The starting design was a nanobody of 112 residues, modelled against a rhodanese-related sulfurtransferase from Gammaproteobacteria.

Target sequence: MTRFARRTFHDIRAALLDSREVALVDVREEDPFAQAHPLFAANLPLSKLELEVFARIPRRDTAITLYDDGEGLAQIAAQRLVDFGYLDVALLDGCLAGWRETGGGTHGFFVI

Starting design: EVQLVESGGGLVQAGGSLRLSCVASGIMIDDKIMAWYRQPPGNERDWVATIYRDLTAYADSVKGRFTVSRDNAKNTLYLQMNSLEPEDTATYYCWDYLRDIWGQGTLVTVSS

In silico complex, binder last:
Amino acid sequence: MTRFARRTFHDIRAALLDSREVALVDVREEDPFAQAHPLFAANLPLSKLELEVFARIPRRDTAITLYDDGEGLAQIAAQRLVDFGYLDVALLDGCLAGWRETGGGTHGFFVI
Amino acid sequence: EVQLVESGGGLVQAGGSLRLSCVASGIMIDDKIMAWYRQPPGNERDWVATIYRDLTAYADSVKGRFTVSRDNAKNTLYLQMNSLEPEDTATYYCWDYLRDIWGQGTLVTVSS
């Protein structure tokens, strides 16, 4: 089983503020995504990954950070993306729940 | 009507093994995202393992001891639990991620 690098909310915010090309990808279904998600996240459900990822993220060297809400979907999606030849695949440290506890309640995510 | 029915729970001594089954009816599970969760007495439901096609992911607390699998001919999801510890005591549920359907649960009690 492949271990994946982890990225924090602060790593992703820093990359976005520095205009670096990163993809923050929610692999949950559309309904959970619509209910609550980080700003700048894109939704690419695990169930549709094989159909859509090559068009949505055409470069194999894009820095991809995947997250879910603790369902194990991101780990599976990460394995699939590595199998497809994506070179820089990481998981969001703490999943969406940890991100909410850090960013949403402390103003760290959207303002700073 | 889609139904998931868990079985195979019971009382087992620490260090022992159990195999849980989740029989699905009304859907085929062979290409679905399926998961096991558990709810320890008096606690919240915790993620255990997820399977999608040939890929699996596990919670850190069960990695190396538990194995999720499925038998497509029997339309059945399995959780093989080895090296059981008292902390594994819980009601175990299977979950169809996309339909958000849960089984009724099967109780596992691990005695020291």

Residues are numbered sequentially along each chain, not by an antibody scheme. The binder's CDR2 lay against the target's helical residues, with T50, Y52, L55 and A57 gathered around target I76 and R53 paired with target E50. Framework W47 and T50 hydrogen-bonded to the backbone of target E71. In CDR1, I33 rested on target L46 and L73, while in CDR3, W95 met target E71, and Y97 and L98 met target E29.

Every structure and every effect on binding described here came from computation, not experiment. Each design was made from the best so far, the incumbent, and compared with it.

For the A57S design, the predicted strength of binding shrank. Alanine had nestled against target G72, Q75 and I76, whereas the serine variant could not be placed reliably. This snug, partly nonpolar spot may have offered a hydroxyl no partner.

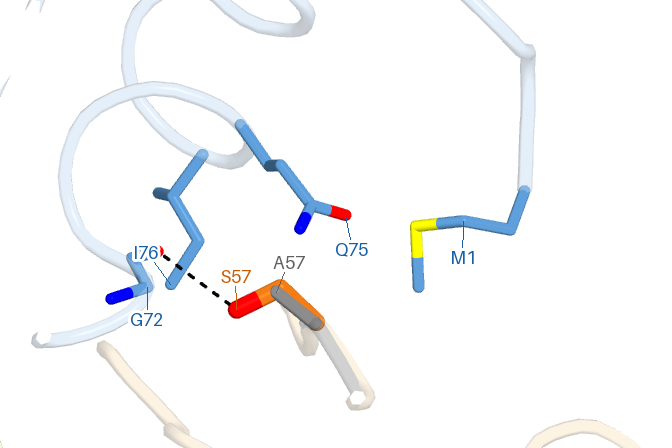
A57S near target G72, Q75 and I76, with the old side chain gray, the new one orange and target residues blue. Only one of the repeated predictions is pictured each time, with dashes for its possible hydrogen bonds; some don't hold up in repeat predictions, and the text doesn't count them.

Versus the incumbent, the design with Y52V and Y58L was probably the weaker binder. Y52 had covered target L46 and I76, while Y58 only grazed target Q75. No dependable pose emerged. Valine may have been too short at 52, although the swaps were not separated.

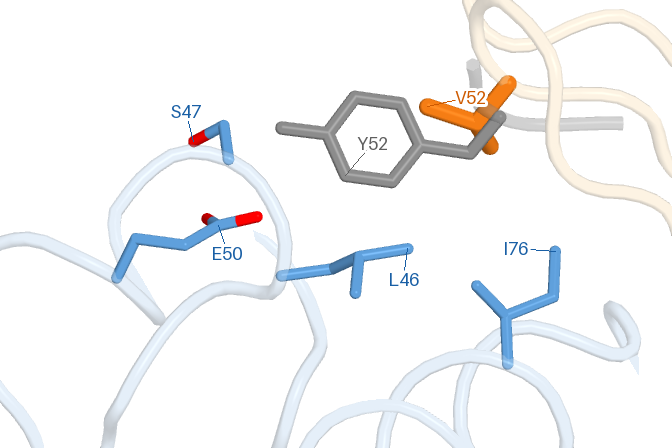
Y52V beside target L46, S47, E50 and I76.

Given I33L and Y52R, the next design was expected to fall far short of the incumbent. Both original residues had leaned on target L46, and the new complex was too uncertain to interpret. A charge on this hydrophobic patch could have been costly, as could the reshaped side chain at 33.

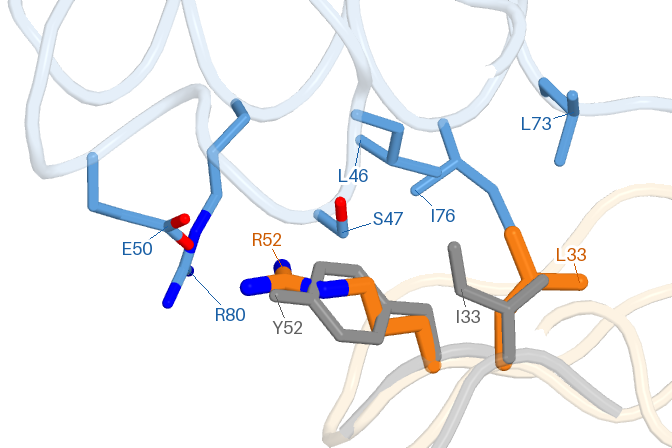
Y52R and I33L laid onto the earlier pose, near target L46, L73 and I76.

In the model, Y52L with R53A appeared to leave the binder about as good as before. Leucine kept the contacts with target L46 and I76 and also reached target R80, suggesting that a ring was not essential. Alanine gave up the salt bridge to target E50 but removed a positive charge beside target R80, and these effects may have cancelled. The starting design remained the incumbent.

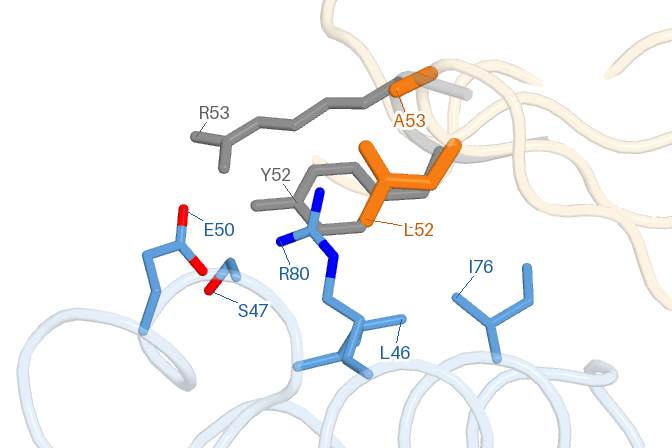
Y52L and R53A among target L46, E50, I76 and R80.

With L98K, the computed strength of binding grew, and this design became the incumbent. Leucine had pressed against target E29, whereas lysine only brushed it, so closer contact did not explain the gain. A positive charge plausibly suited the nearby carboxylate better than a hydrocarbon did.

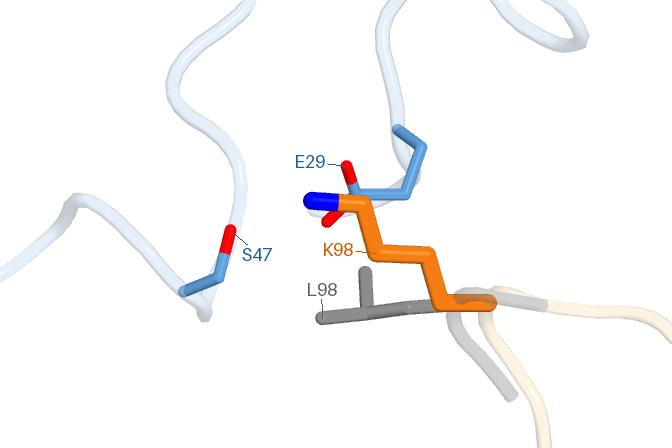
L98K next to target E29 and S47.

The design with R53Q and Y97V was predicted to be a stronger binder than the incumbent, and both swaps were carried forward. Glutamine traded the salt bridge with target E50 for a hydrogen bond to target R80, making a partner of a like-charged neighbor. Valine kept the tyrosine's contact with target L73 but dropped its packing and backbone hydrogen bond at target E29. Elsewhere, binder I33 gained target S47, and the backbone of binder T56 lost a hydrogen bond to target Q79. Relief of repulsion may have helped, but neither swap could be credited alone.

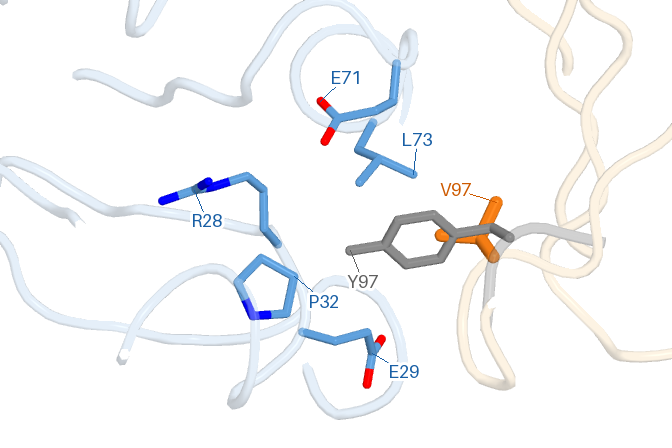
Y97V near target E29, E71 and L73.

Given T50F, binding was expected to fall far below the incumbent's. Threonine had hydrogen-bonded to the backbone of target E71 while touching target I76. Phenylalanine has no hydroxyl and is much bulkier, and either difference could explain why the model found no convincing fit.

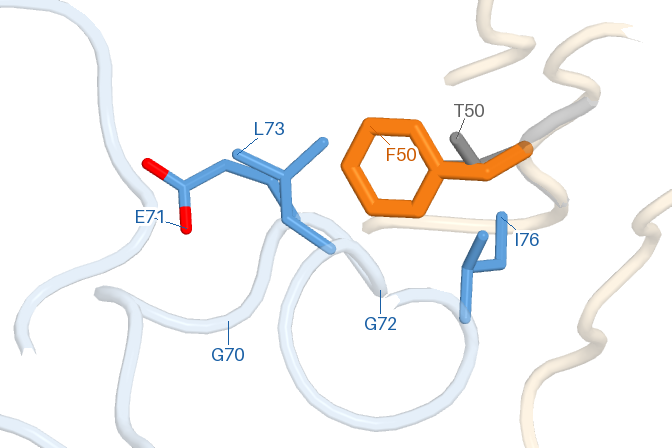
T50F laid onto the earlier pose, by target E71, G72 and I76.

In the model, Y52W with L55M left the binder worse at binding. Tryptophan retained target L46 and I76 and added target E50, while methionine retained target I76 and R80 but lost target Q79. Target R80 also lost its hydrogen bond to binder Q53 and a salt bridge that binder D54 made in the incumbent. The new side chains may have nudged CDR2 out of line.

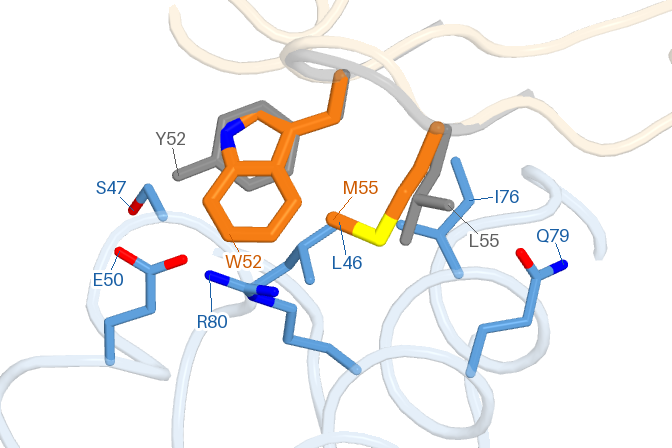
Y52W and L55M around target L46, E50, I76, Q79 and R80.

For the T56S design, predicted binding held about level, and the incumbent stayed. Threonine had only skimmed target I76, and serine just as lightly met target M1 and I76. The missing methyl group apparently did little at the interface.

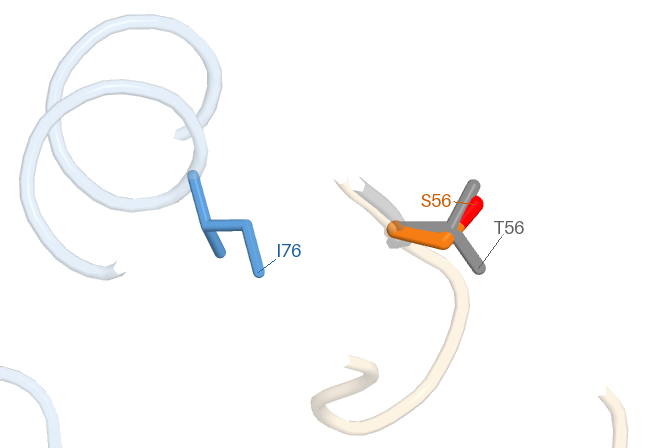
T56S near target I76.

Versus the incumbent, the design with L55M and A57Q was probably a much weaker binder. L55 had spanned target I76, Q79 and R80, with A57 tucked against target Q75 and I76. The variant had no trustworthy placement. Since methionine had still allowed a pose alongside W52, crowding by glutamine was the likelier cause, though it was not tested alone.

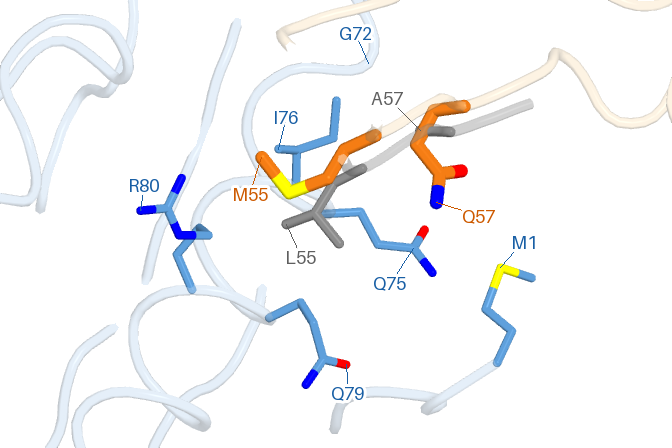
A57Q and L55M along target Q75, I76, Q79 and R80.

Given I33V and T50H, the design was expected to trail the incumbent by a wide margin. Valine shortened the side chain lying on target L46 and S47, and histidine put a ring where threonine had met the backbone of target E71. The binding geometry was unresolved. As with phenylalanine, position 50 may have lacked room for a ring.

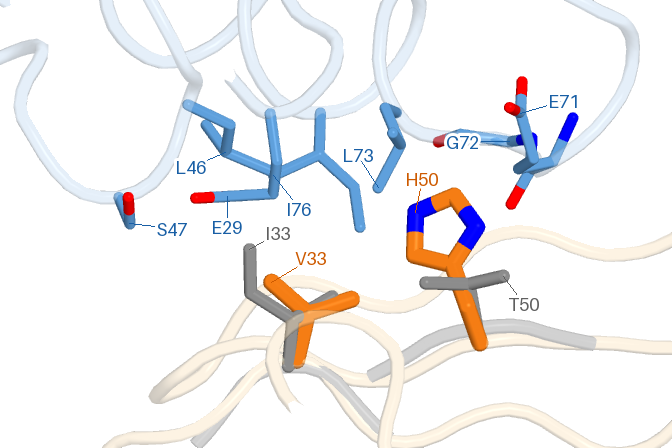
I33V and T50H laid onto the earlier pose, near target L46, S47, E71 and I76.

In the model, I33F with K98Q appeared to leave the binder far worse off. In the incumbent, I33 sat on target L46 and S47, and K98 by now formed a salt bridge with target E29, which neutral glutamine cannot make. Without a credible pose, the cost of lost charge could not be told from that of added bulk.

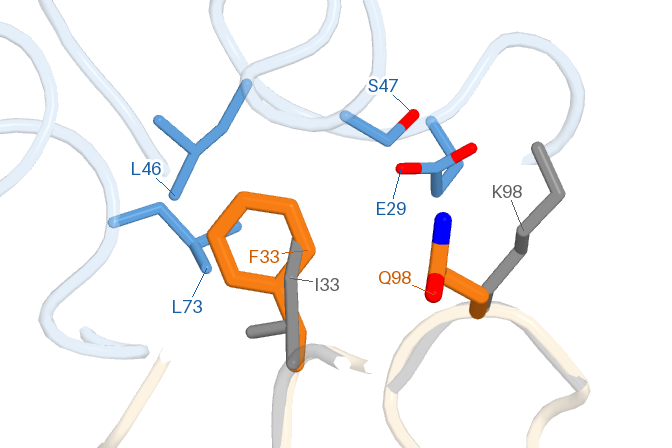
I33F and K98Q laid onto the earlier pose, near target E29, L46 and S47.

For the L55F design, computed binding weakened. Phenylalanine touched target I76, Q79 and R80 just as leucine had, yet the salt bridge from binder D54 to target R80 disappeared. The ring may have disturbed that pairing, which shows how a swap can keep its own contacts and still cost a neighbor's.

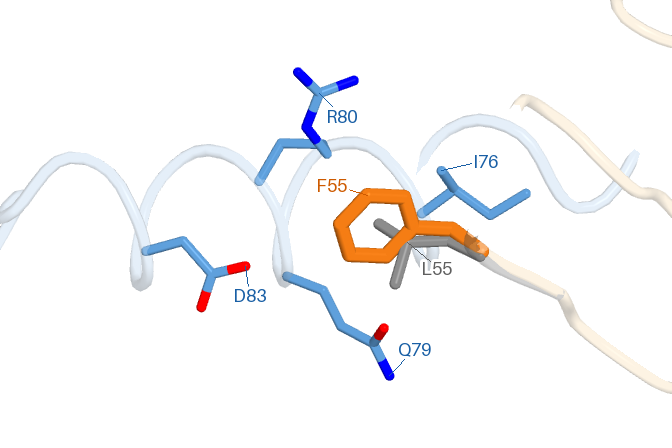
L55F against target I76, Q79 and R80.

The design with I33L and D54N was predicted to be a weaker binder than the incumbent. Leucine kept target L46 but exchanged target S47 for L73, which binder V97 no longer packed against. Asparagine, lacking aspartate's charge, made only faint contact with target R80. Either the lost salt bridge or the rearranged packing could have been responsible.

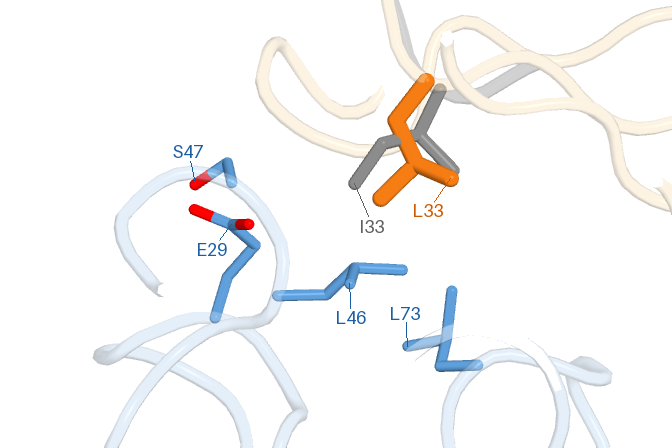
I33L among target E29, L46, S47 and L73.

Given I33G alone, binding was expected to fall well short of the incumbent's. Glycine made no lasting contact where isoleucine had covered target L46 and S47. Binder L55 also slipped off target Q79, and binder K98 lost its packing on target E29. This suggested that I33 helped seat the other loops as well as supplying its own contacts.

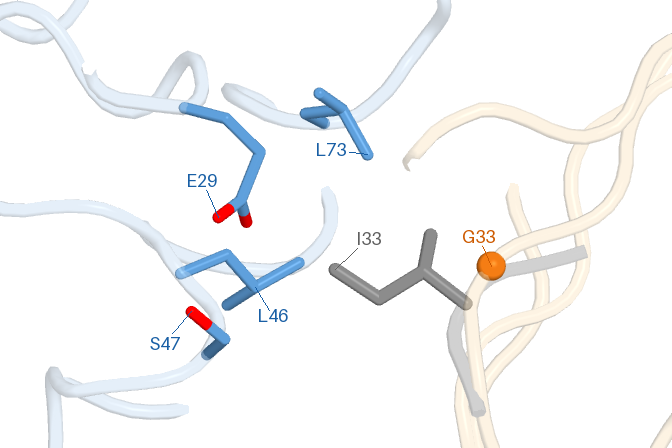
I33G facing target E29, L46, S47 and L73.

In the model, T50S with Q53Y made the binder poorer at binding. Serine preserved the hydrogen bond to the backbone of target E71 but lost the packing on target I76. Tyrosine gave up the bond to target R80 and scarcely reached target E50. Binder Y52 gained hydrogen bonds to target E50 and the backbone of target L46, but binder D54 lost its salt bridge and V97 its packing on target L73. The new bonds apparently did not repay these losses.

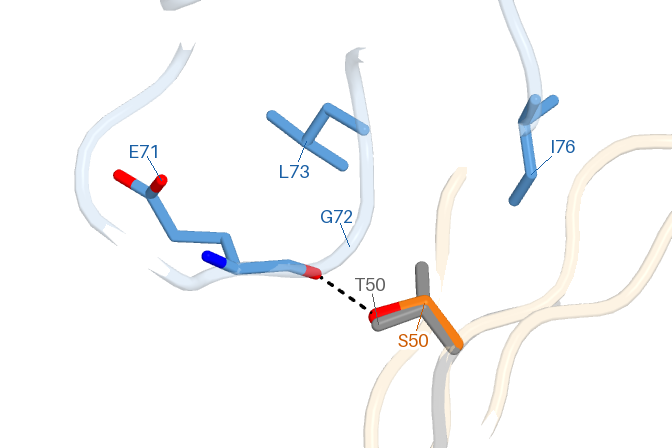
T50S beside target E71, G72, L73 and I76.

For the design with K32A and I51T, predicted binding strengthened, and it took over as the incumbent. Neither original residue had a steady hold on the target. Alanine had none either, and threonine only grazed target I76. However, binder T50 gained packing on target G72, and L55 on target M1. The benefit was perhaps indirect, through a resettling of the loops, and could not be assigned to one swap.

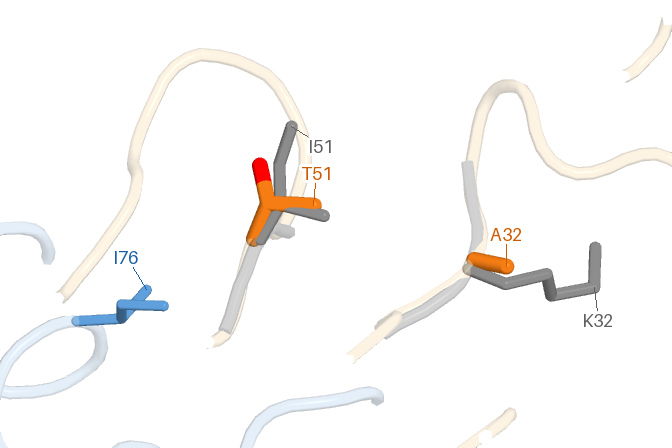
I51T and K32A, shown with target I76.

Versus that incumbent, the design with T50V and T51R was probably the weaker binder. Valine, close to threonine in shape, kept the packing on target G72 and I76 but could not hydrogen-bond to the backbone of target E71. Arginine hardly touched target I76, and binder L55 lost target M1. The missing hydroxyl was a plausible cause, though arginine may have contributed.

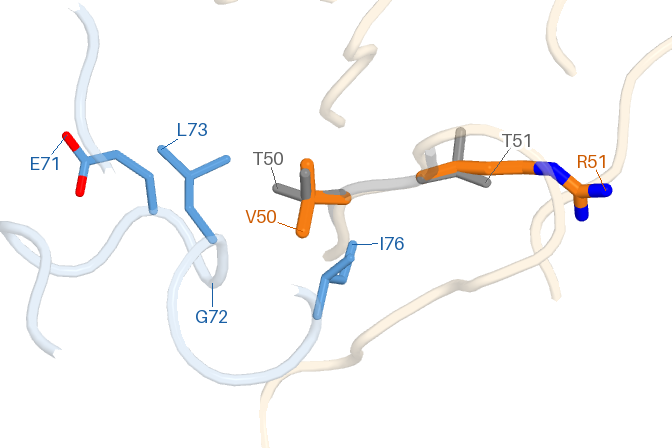
T50V and T51R near target E71, G72 and I76.

The best design overall carried K32A, I51T, R53Q, Y97V and L98K. It was predicted to bind far better than the starting design, with moderate confidence in the modelled interface.

Final design: EVQLVESGGGLVQAGGSLRLSCVASGIMIDDAIMAWYRQPPGNERDWVATTYQDLTAYADSVKGRFTVSRDNAKNTLYLQMNSLEPEDTATYYCWDVKRDIWGQGTLVTVSS

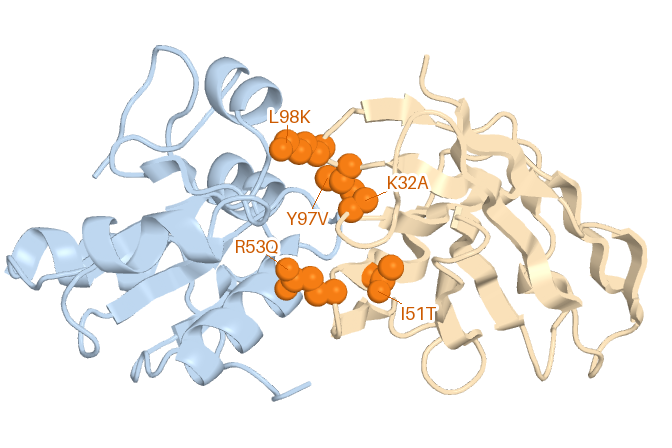
The final complex, with the target pale blue, the binder pale orange and side chains that differ from the start as orange spheres.

The predictions favored a binder that covered target L46 and I76 with closely fitted side chains: isoleucine at 33, tyrosine or possibly leucine at 52, leucine at 55 and alanine at 57. At 50 they favored threonine, whose hydroxyl could join W47 in bonding to the backbone of target E71 while its methyl packed against the target. Binder W95 and V97 completed the contact on target E71 and L73. Around target R80, the preferred arrangement was neutral, polar Q53 beside acidic D54, and near target E29 it was lysine at 98. Position 56 tolerated serine, and smaller residues at 32 and 51 were favored as a pair. The predictions argued against rings at 50 or 55, removing the side chain at 33, polar replacements at 57, and swaps that broke the pairing of binder D54 with target R80.